Designing a nanobody against a translation elongation factor-like protein

The surface this nanobody covers is made mostly of beta strands, with loops and a short helical turn at its edges. Small hydrophobic side chains and exposed backbone lie among acidic and basic residues. The target is a translation elongation factor-like protein from the Bacteria candidate phyla, and the sequence here may be just one domain of it.

Target sequence: MAEGKVIGKVTHYYDKLGVAIVELADTLKVGDKVKFVKGDSELEQAIESMQIERAAVDSAKKGAVIGVKANEPVKEGAVVYMA

Starting nanobody: QVQLVESGGGLVQAGDSLRVSCAGSGFTFPPDSMGWFRQAPGKEREFVASITRYGDTLYADSVRGRFTISRDNAESMMYLQMNSLKPEDTAVYYCAAVVVSEDDDSAPSWRRYWGQGTQVTVSS

Computed backbone of the complex, before any changes:
């Protein structure tokens, strides 16, 4: 089946910190489950926390750029889907 | 100082094509992401298209197949080629960028930047 609703795209990954920077195309909230997809690489996880410019937030809207802790390394350019 | 300056908006008829441009300065081009958002009167700003520094693109479903994002790194320019325009595409089109920095001893740092917008009006 096709992937769920597109939420955003990983623009950068801080590999030492395990933090993915995601540009949002749609709303995302803490507690949402997402899937990072690029090529054959997939990672499904709940969003446990989000930051905008070093401030923790509970939700973020279209156009926001957020930092999220990734459970495993993700590829820059990965598309983020609602799972 | 980061600046994003859009140009190329205008009034066109349904079915026409139009190319809008965004000049970027004040950061190393290309940034981690550049893209286009749009806002129609009375509606929330919505995602249109983006391109990462590696060339990975994403399009909103409403424009896929009709719009093409591209950039010229040497000229620090990003473009949106809009084909088969519809009245529903009428909006102010905003250039957007994500500039990421890394501090060796600090938390990750990134910034979202917006241009002033350029009006695109598609008459029926």
């Amino acid at each position: 089946m096709a992937e769920g609703k597109v939420i955003g795209k990983v623009t950068h990954y801080y590999d030492k910190l395990g933090v993915a920077i995601v540009e949002l195309a749609d709303t995302l909230k803490v507690g949402d489950k997402v899937k990072f997809v690029k090529g054959d690489s997939e990672l499904e996880q709940a969003i446990e926390s989000m930051q905008i410019e070093r401030a923790a937030v509970d939700s973020a809207k279209k156009g926001a750029v957020i930092g999220v802790k990734a459970n495993e390394p993700v590829k820059e350019g990965a598309v983020v889907y609602m799972a | 100082q980061v600046q994003l300056v859009e140009s190329g908006g205008g009034l066109v008829q349904a079915g026409d094509s139009l190319r809008v441009s965004c000049a970027g300065s004040g950061f190393t081009f290309p940034p981690d992401s550049m893209g286009w958002f749009r806002q129609a009167p009375g509606k929330e700003r919505e995602f249109v298209a983006s391109i990462t520094r590696y060339g990975d693109t994403l399009y909103a479903d409403s424009v896929r197949g009709r719009f093409t994002i591209s950039r010229d790194n040497a000229e620090s320019m990003m473009y949106l080629q809009m084909n088969s325009l519809k009245p529903e595409d009428t909006a102010v089109y905003y250039c957007a960028a994500v500039v990421v920095s890394e501090d060796d001893d600090s938390a990750p740092s990134w910034r979202r930047y917006w241009g002033q917008g350029t009006q695109v009006t598609v008459s029926s």

Residues are numbered sequentially along each chain, without an antibody numbering scheme. At the start, the nanobody's CDR1 lies by target T11 and H12, CDR2 runs along target K9, and CDR3 reaches from target Y14 across to V65 and E53. Every change is made in the nanobody, and each candidate is compared with the template, the best design so far. All structures and binding effects here are computed, and only experiments could confirm them.

1. With V98F and R111G together in CDR3, predicted affinity falls sharply. In the template, V98 rests against target E23 and V65, and R111 forms a salt bridge with target E53. The candidate has no reliable binding pose. Phenylalanine may crowd the valine's site, and glycine gives up the charge while loosening the loop, but their effects cannot be separated.

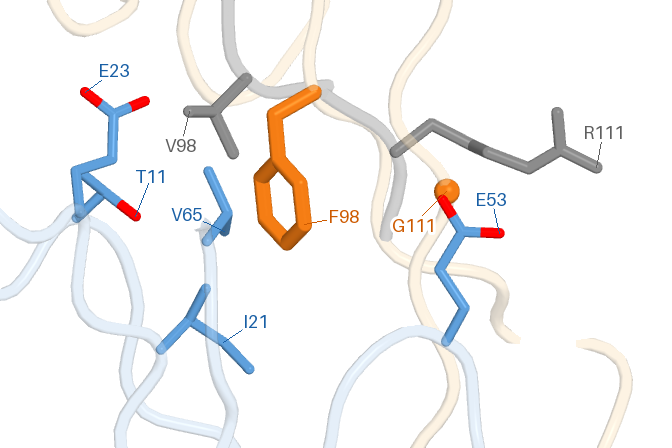
V98F and R111G near target T11, I21, E23, E53 and V65, with old side chains in gray, new ones in orange and target residues in blue. Throughout, dashed lines are the polar contacts of just the one model drawn; the text follows the consensus of the predictions, so the two can differ.

2. S106T, also in CDR3, leaves predicted affinity about level. The serine has no steady contact with the target, and threonine's extra methyl only grazes target L17. Nanobody W110 picks up target E53 while framework W114 loses target G63. The starting design remains the template.

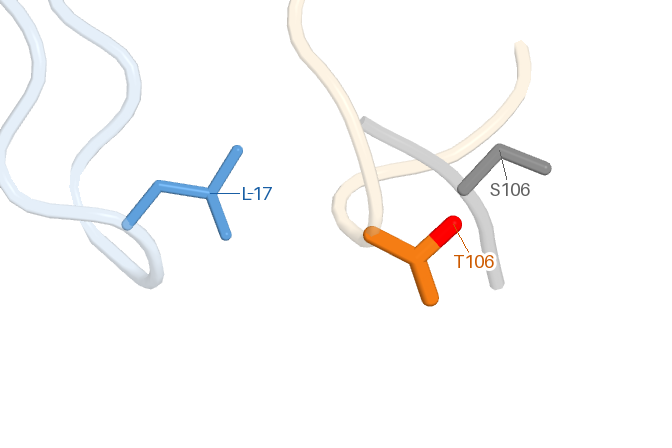
S106T beside target L17, with the old nanobody laid onto the new pose.

3. Pairing T57Y in CDR2 with V100Y in CDR3 makes predicted affinity fall steeply. T57 hydrogen-bonds to target K9 through backbone, and V100 sits against target H12. With both tyrosines present, no convincing pose emerges. Either large ring could be too much for a closely fitted site.

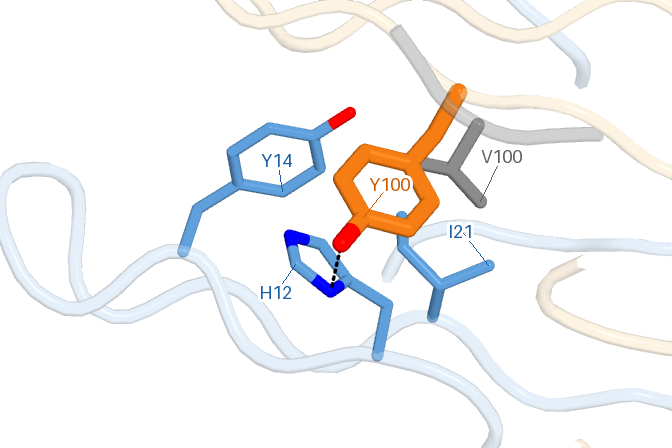
V100Y with target H12, Y14 and I21.

4. E102D shortens an acidic CDR3 side chain, and predicted affinity rises. Glutamate and aspartate both just brush target Y14, and nanobody W110 loses its contact with target Q51, so the contacts do not explain the gain. This candidate becomes the template.

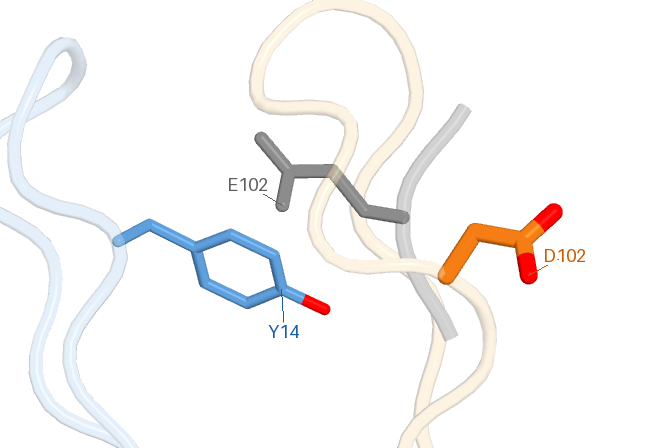
E102D next to target Y14.

5. Y54R in CDR2 and D104P in CDR3 together leave predicted affinity essentially unchanged. Y54 lies against target E76, and arginine turns that contact into a salt bridge. Neither residue at nanobody position 104 steadily touches the target. Nearby, S101 and D102 gain hydrogen bonds to target Y14 and H12, while D105 loses its packing on target K16 and L17. Gains and losses may cancel, and neither change is kept.

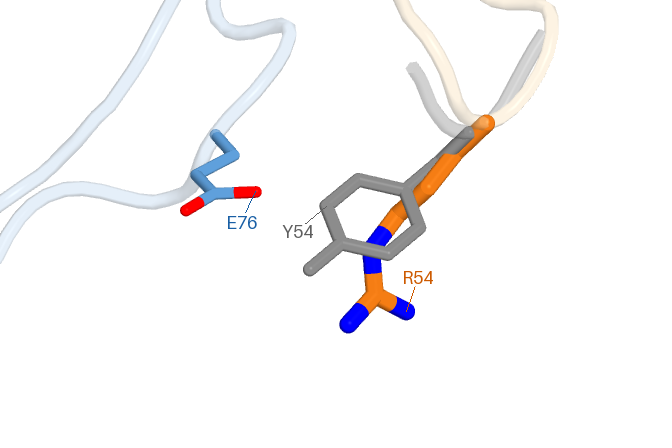
Y54R with target E76.

6. After A107H in CDR3, predicted affinity holds steady. Alanine makes no lasting contact, and histidine reaches just far enough to skim target R54. Nanobody W110 also regains target Q51. There seems to be room for a larger residue here, with little reward, and the template stays as it is.

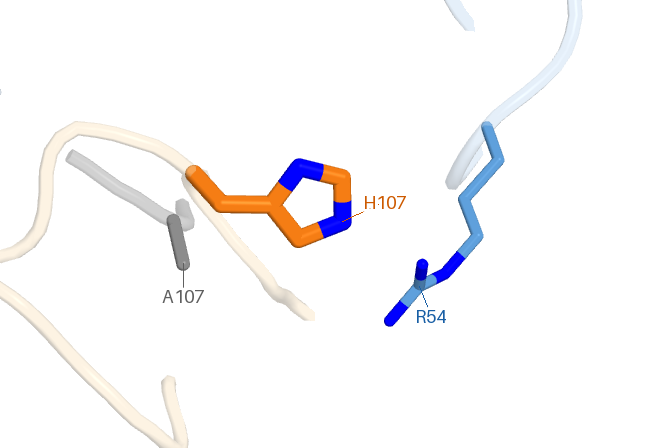
A107H near target R54.

7. L58M in CDR2 brings a fall in predicted affinity. Leucine nestles against target V6 and K9, whereas methionine lies against target E23 and A25. Framework F47 moves off target A25, and nanobody D56 loses its backbone hydrogen bond to target K9. The branched leucine probably seats CDR2 better than a flexible, unbranched chain does.

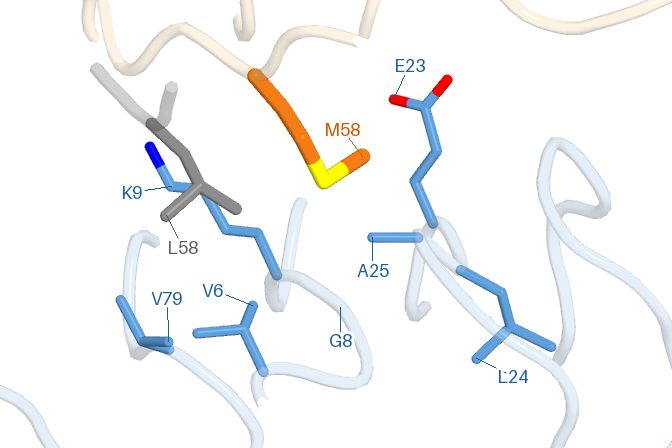
L58M among target V6, G8, K9, E23, L24, A25 and V79.

8. Predicted affinity falls a long way with W110H. This CDR3 tryptophan spreads over target Y14, I21, E53, V65, I66 and G67, and hydrogen-bonds to the backbone of V65. With histidine, the complex cannot be placed with confidence. The smaller, more polar ring likely covers too little of this largely hydrophobic patch.

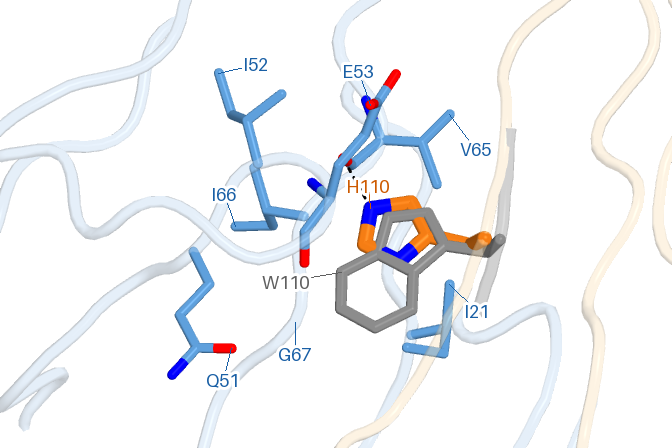
W110H with target I21, Q51, I52, E53, V65, I66 and G67.

9. S50A removes a hydroxyl from CDR2, and predicted affinity falls heavily. The serine only lightly touches target K9 and E23, yet the candidate has no dependable pose. Such faint contacts do not account for so large an effect. The hydroxyl may serve the polar surroundings or support the nanobody's own structure.

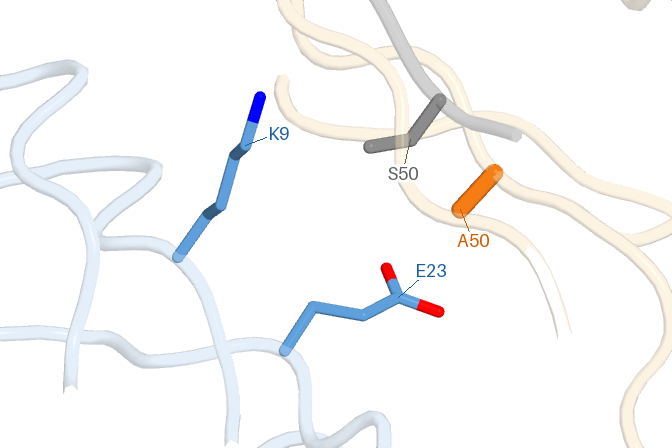
S50A near target K9 and E23.

10. D105Y in CDR3 produces a large fall in predicted affinity. The aspartate lies against target Y14, K16 and L17 and hydrogen-bonds to the backbone of K16. It also sits near the like charge of target D15, but any relief from removing that charge does not show, as no credible pose remains. A bulky ring may fit poorly against this helical turn.

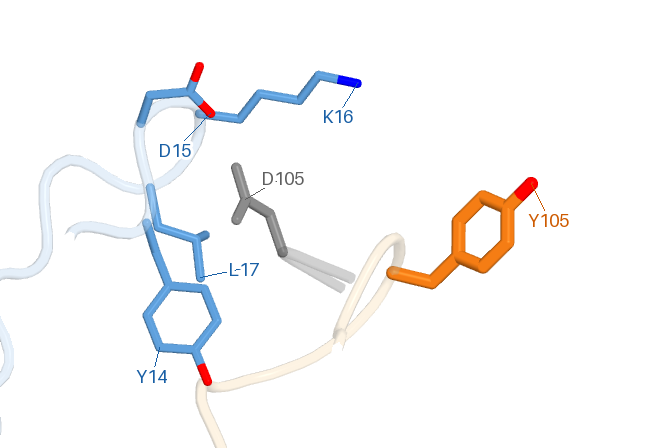
D105Y by target Y14, D15, K16 and L17, with the candidate laid onto the earlier design's pose.

11. When L58D and D102K are combined, predicted affinity falls sharply. The pose shifts: nanobody position 58 leaves target V6 and K9 to form a salt bridge with target K62, and framework F37 and F47 lose their contacts with target G63 and A25, respectively. Lysine at nanobody position 102 loses the light touch on target Y14. Either change could be responsible, though the result fits a preference for leucine at 58.

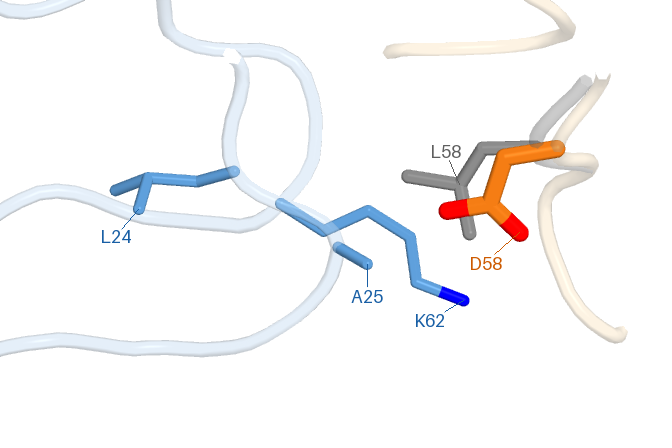
L58D with target L24, A25 and K62, with the old nanobody laid onto the new pose.

12. V100S lowers predicted affinity. Serine still touches target H12, but offers less nonpolar surface than valine. Nanobody D32 and S101 gain contacts, while D105 slips off target K16 and L17. Since that slip also occurs without a net cost in candidate 5, poorer packing at position 100 is the more plausible cause.

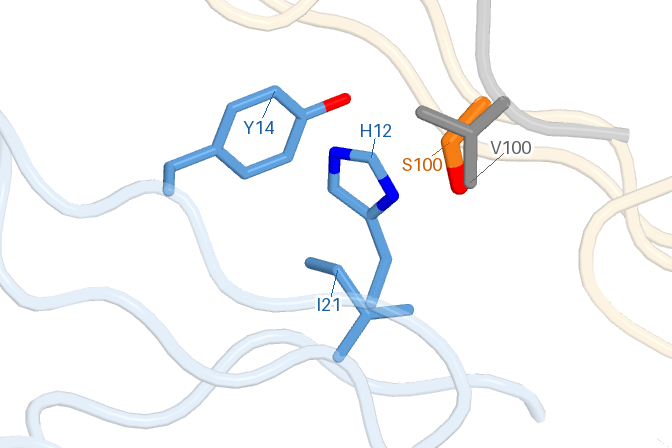
V100S beside target H12, Y14 and I21.

13. With D32A in CDR1 and A107H in CDR3, predicted affinity rises. D32 gives up a hydrogen bond to target H12, and the alanine settles against target T11. Nanobody R53 now hydrogen-bonds to H12 instead, and S101 bonds to target Y14. H107 again only skims target R54. A107H alone makes little difference on this same template, which points to D32A, either by itself or in concert with the histidine. Both changes enter the template.

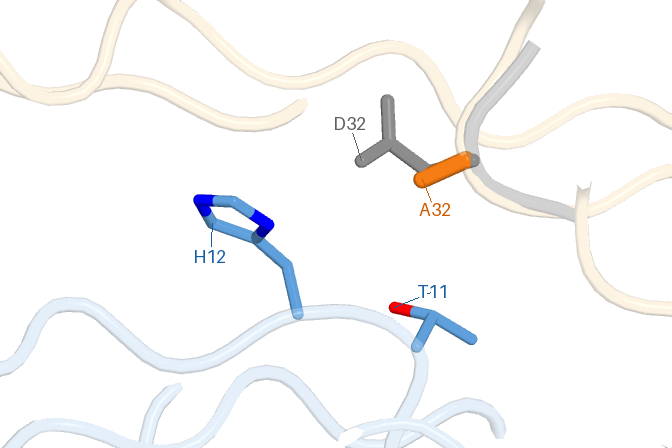
D32A with target T11 and H12.

14. S109A makes no appreciable difference to predicted affinity. This CDR3 position hydrogen-bonds to target Y14 through backbone, and alanine preserves the bond. The hydroxyl appears dispensable, but the template keeps its serine.

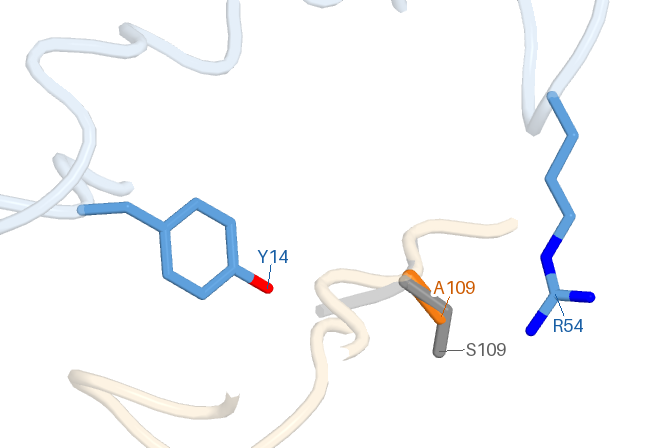
S109A near target Y14 and R54.

15. Two CDR3 changes, D104P and P108H, cause predicted affinity to fall. Nanobody position 104 barely reaches target K16 either way. P108 lies against target Y14 and L17 and makes a backbone hydrogen bond to target R54, while histidine only leans on R54. Nanobody S101 and D103 lose hydrogen bonds to target Y14 and H12, although D102 gains one to H12. Losing the proline's fit is a likely explanation, but neither change is tested alone.

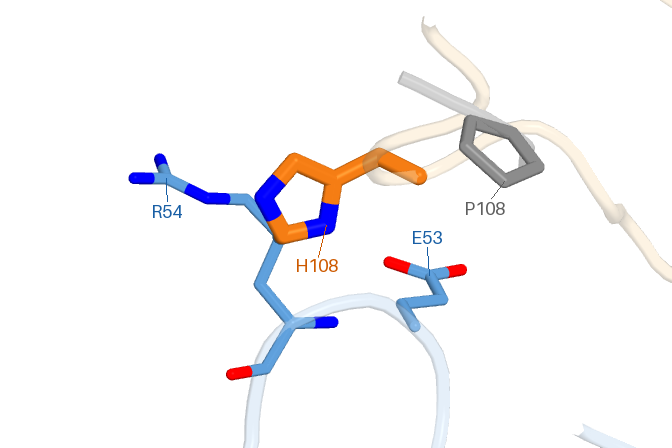
P108H with target E53 and R54, with the old nanobody laid onto the new pose.

16. Predicted affinity rises with R111L in CDR3. The arginine, which forms a salt bridge with target E53 in the starting design, hardly touches it in the current template. Leucine packs against E53, perhaps using the nonpolar stem of the glutamate more effectively than a mobile arginine can. The change is carried forward.

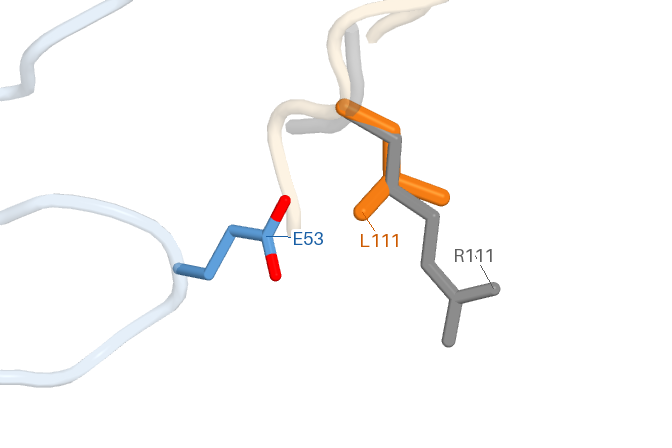
R111L beside target E53.

17. W110L sends predicted affinity into a steep fall. The tryptophan covers target Y14, I21, V65, I66 and G67 and now hydrogen-bonds to the backbone of target Q51. Leucine yields no trustworthy pose. Taken with W110H, this suggests that neither a small ring nor hydrophobicity alone replaces the broad indole and its hydrogen-bond donor.

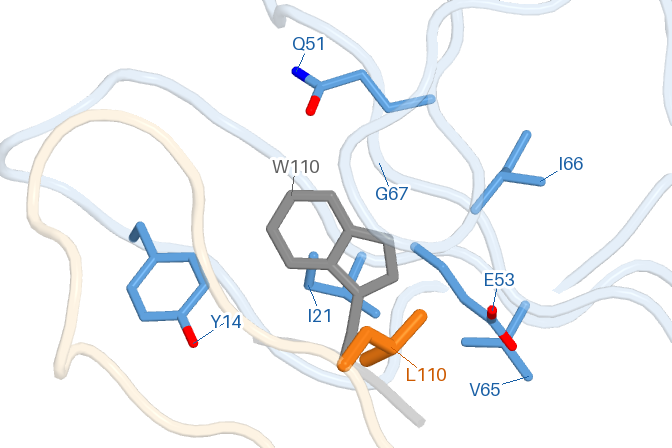
W110L with target Y14, I21, Q51, E53, V65, I66 and G67.

The best design is candidate 16, which carries D32A, E102D, A107H and R111L. Its predicted affinity is far above that of the starting nanobody, and its interface is modelled with confidence.

Final nanobody: QVQLVESGGGLVQAGDSLRVSCAGSGFTFPPASMGWFRQAPGKEREFVASITRYGDTLYADSVRGRFTISRDNAESMMYLQMNSLKPEDTAVYYCAAVVVSDDDDSHPSWLRYWGQGTQVTVSS

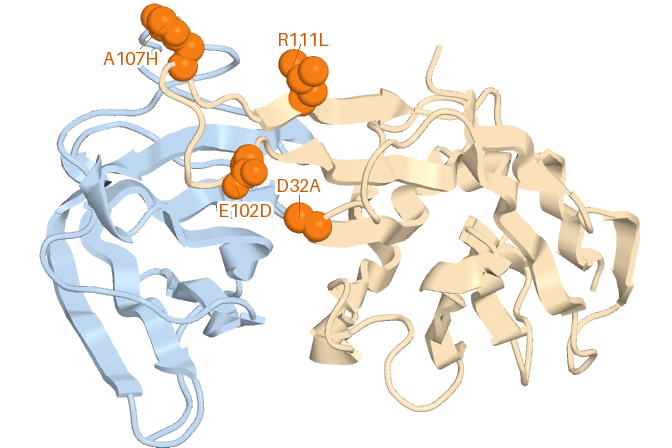
The final complex, with the target in pale blue, the nanobody in pale orange and side chains that differ from the start as orange spheres.

Against this target, the predictions favor a tryptophan at nanobody position 110, covering the patch around target I21 and V65 and bonding to exposed backbone. Around it, they favor compact nonpolar residues: leucine at 58 against target V6, K9 and V79, valine at 100 against H12, alanine at 32 against T11, and leucine at 111 against E53. Nanobody V98 and P108 also pack in the final model, though their replacements are tested only in pairs.

Among polar residues, the predictions favor keeping nanobody S50, which ends up hydrogen-bonded to target K9, and small acidic side chains at 102 and 105. The final model also has salt bridges from nanobody D56, D104 and R112 to target K38, K16 and E23, respectively, though their individual value is untested. Positions 106, 107 and 109 tolerate the changes tried. The predictions argue against shrinking W110, replacing L58, making position 100 small and polar, or putting a bulky ring at 105, and they give no reason to expect that a new salt bridge is enough to improve binding.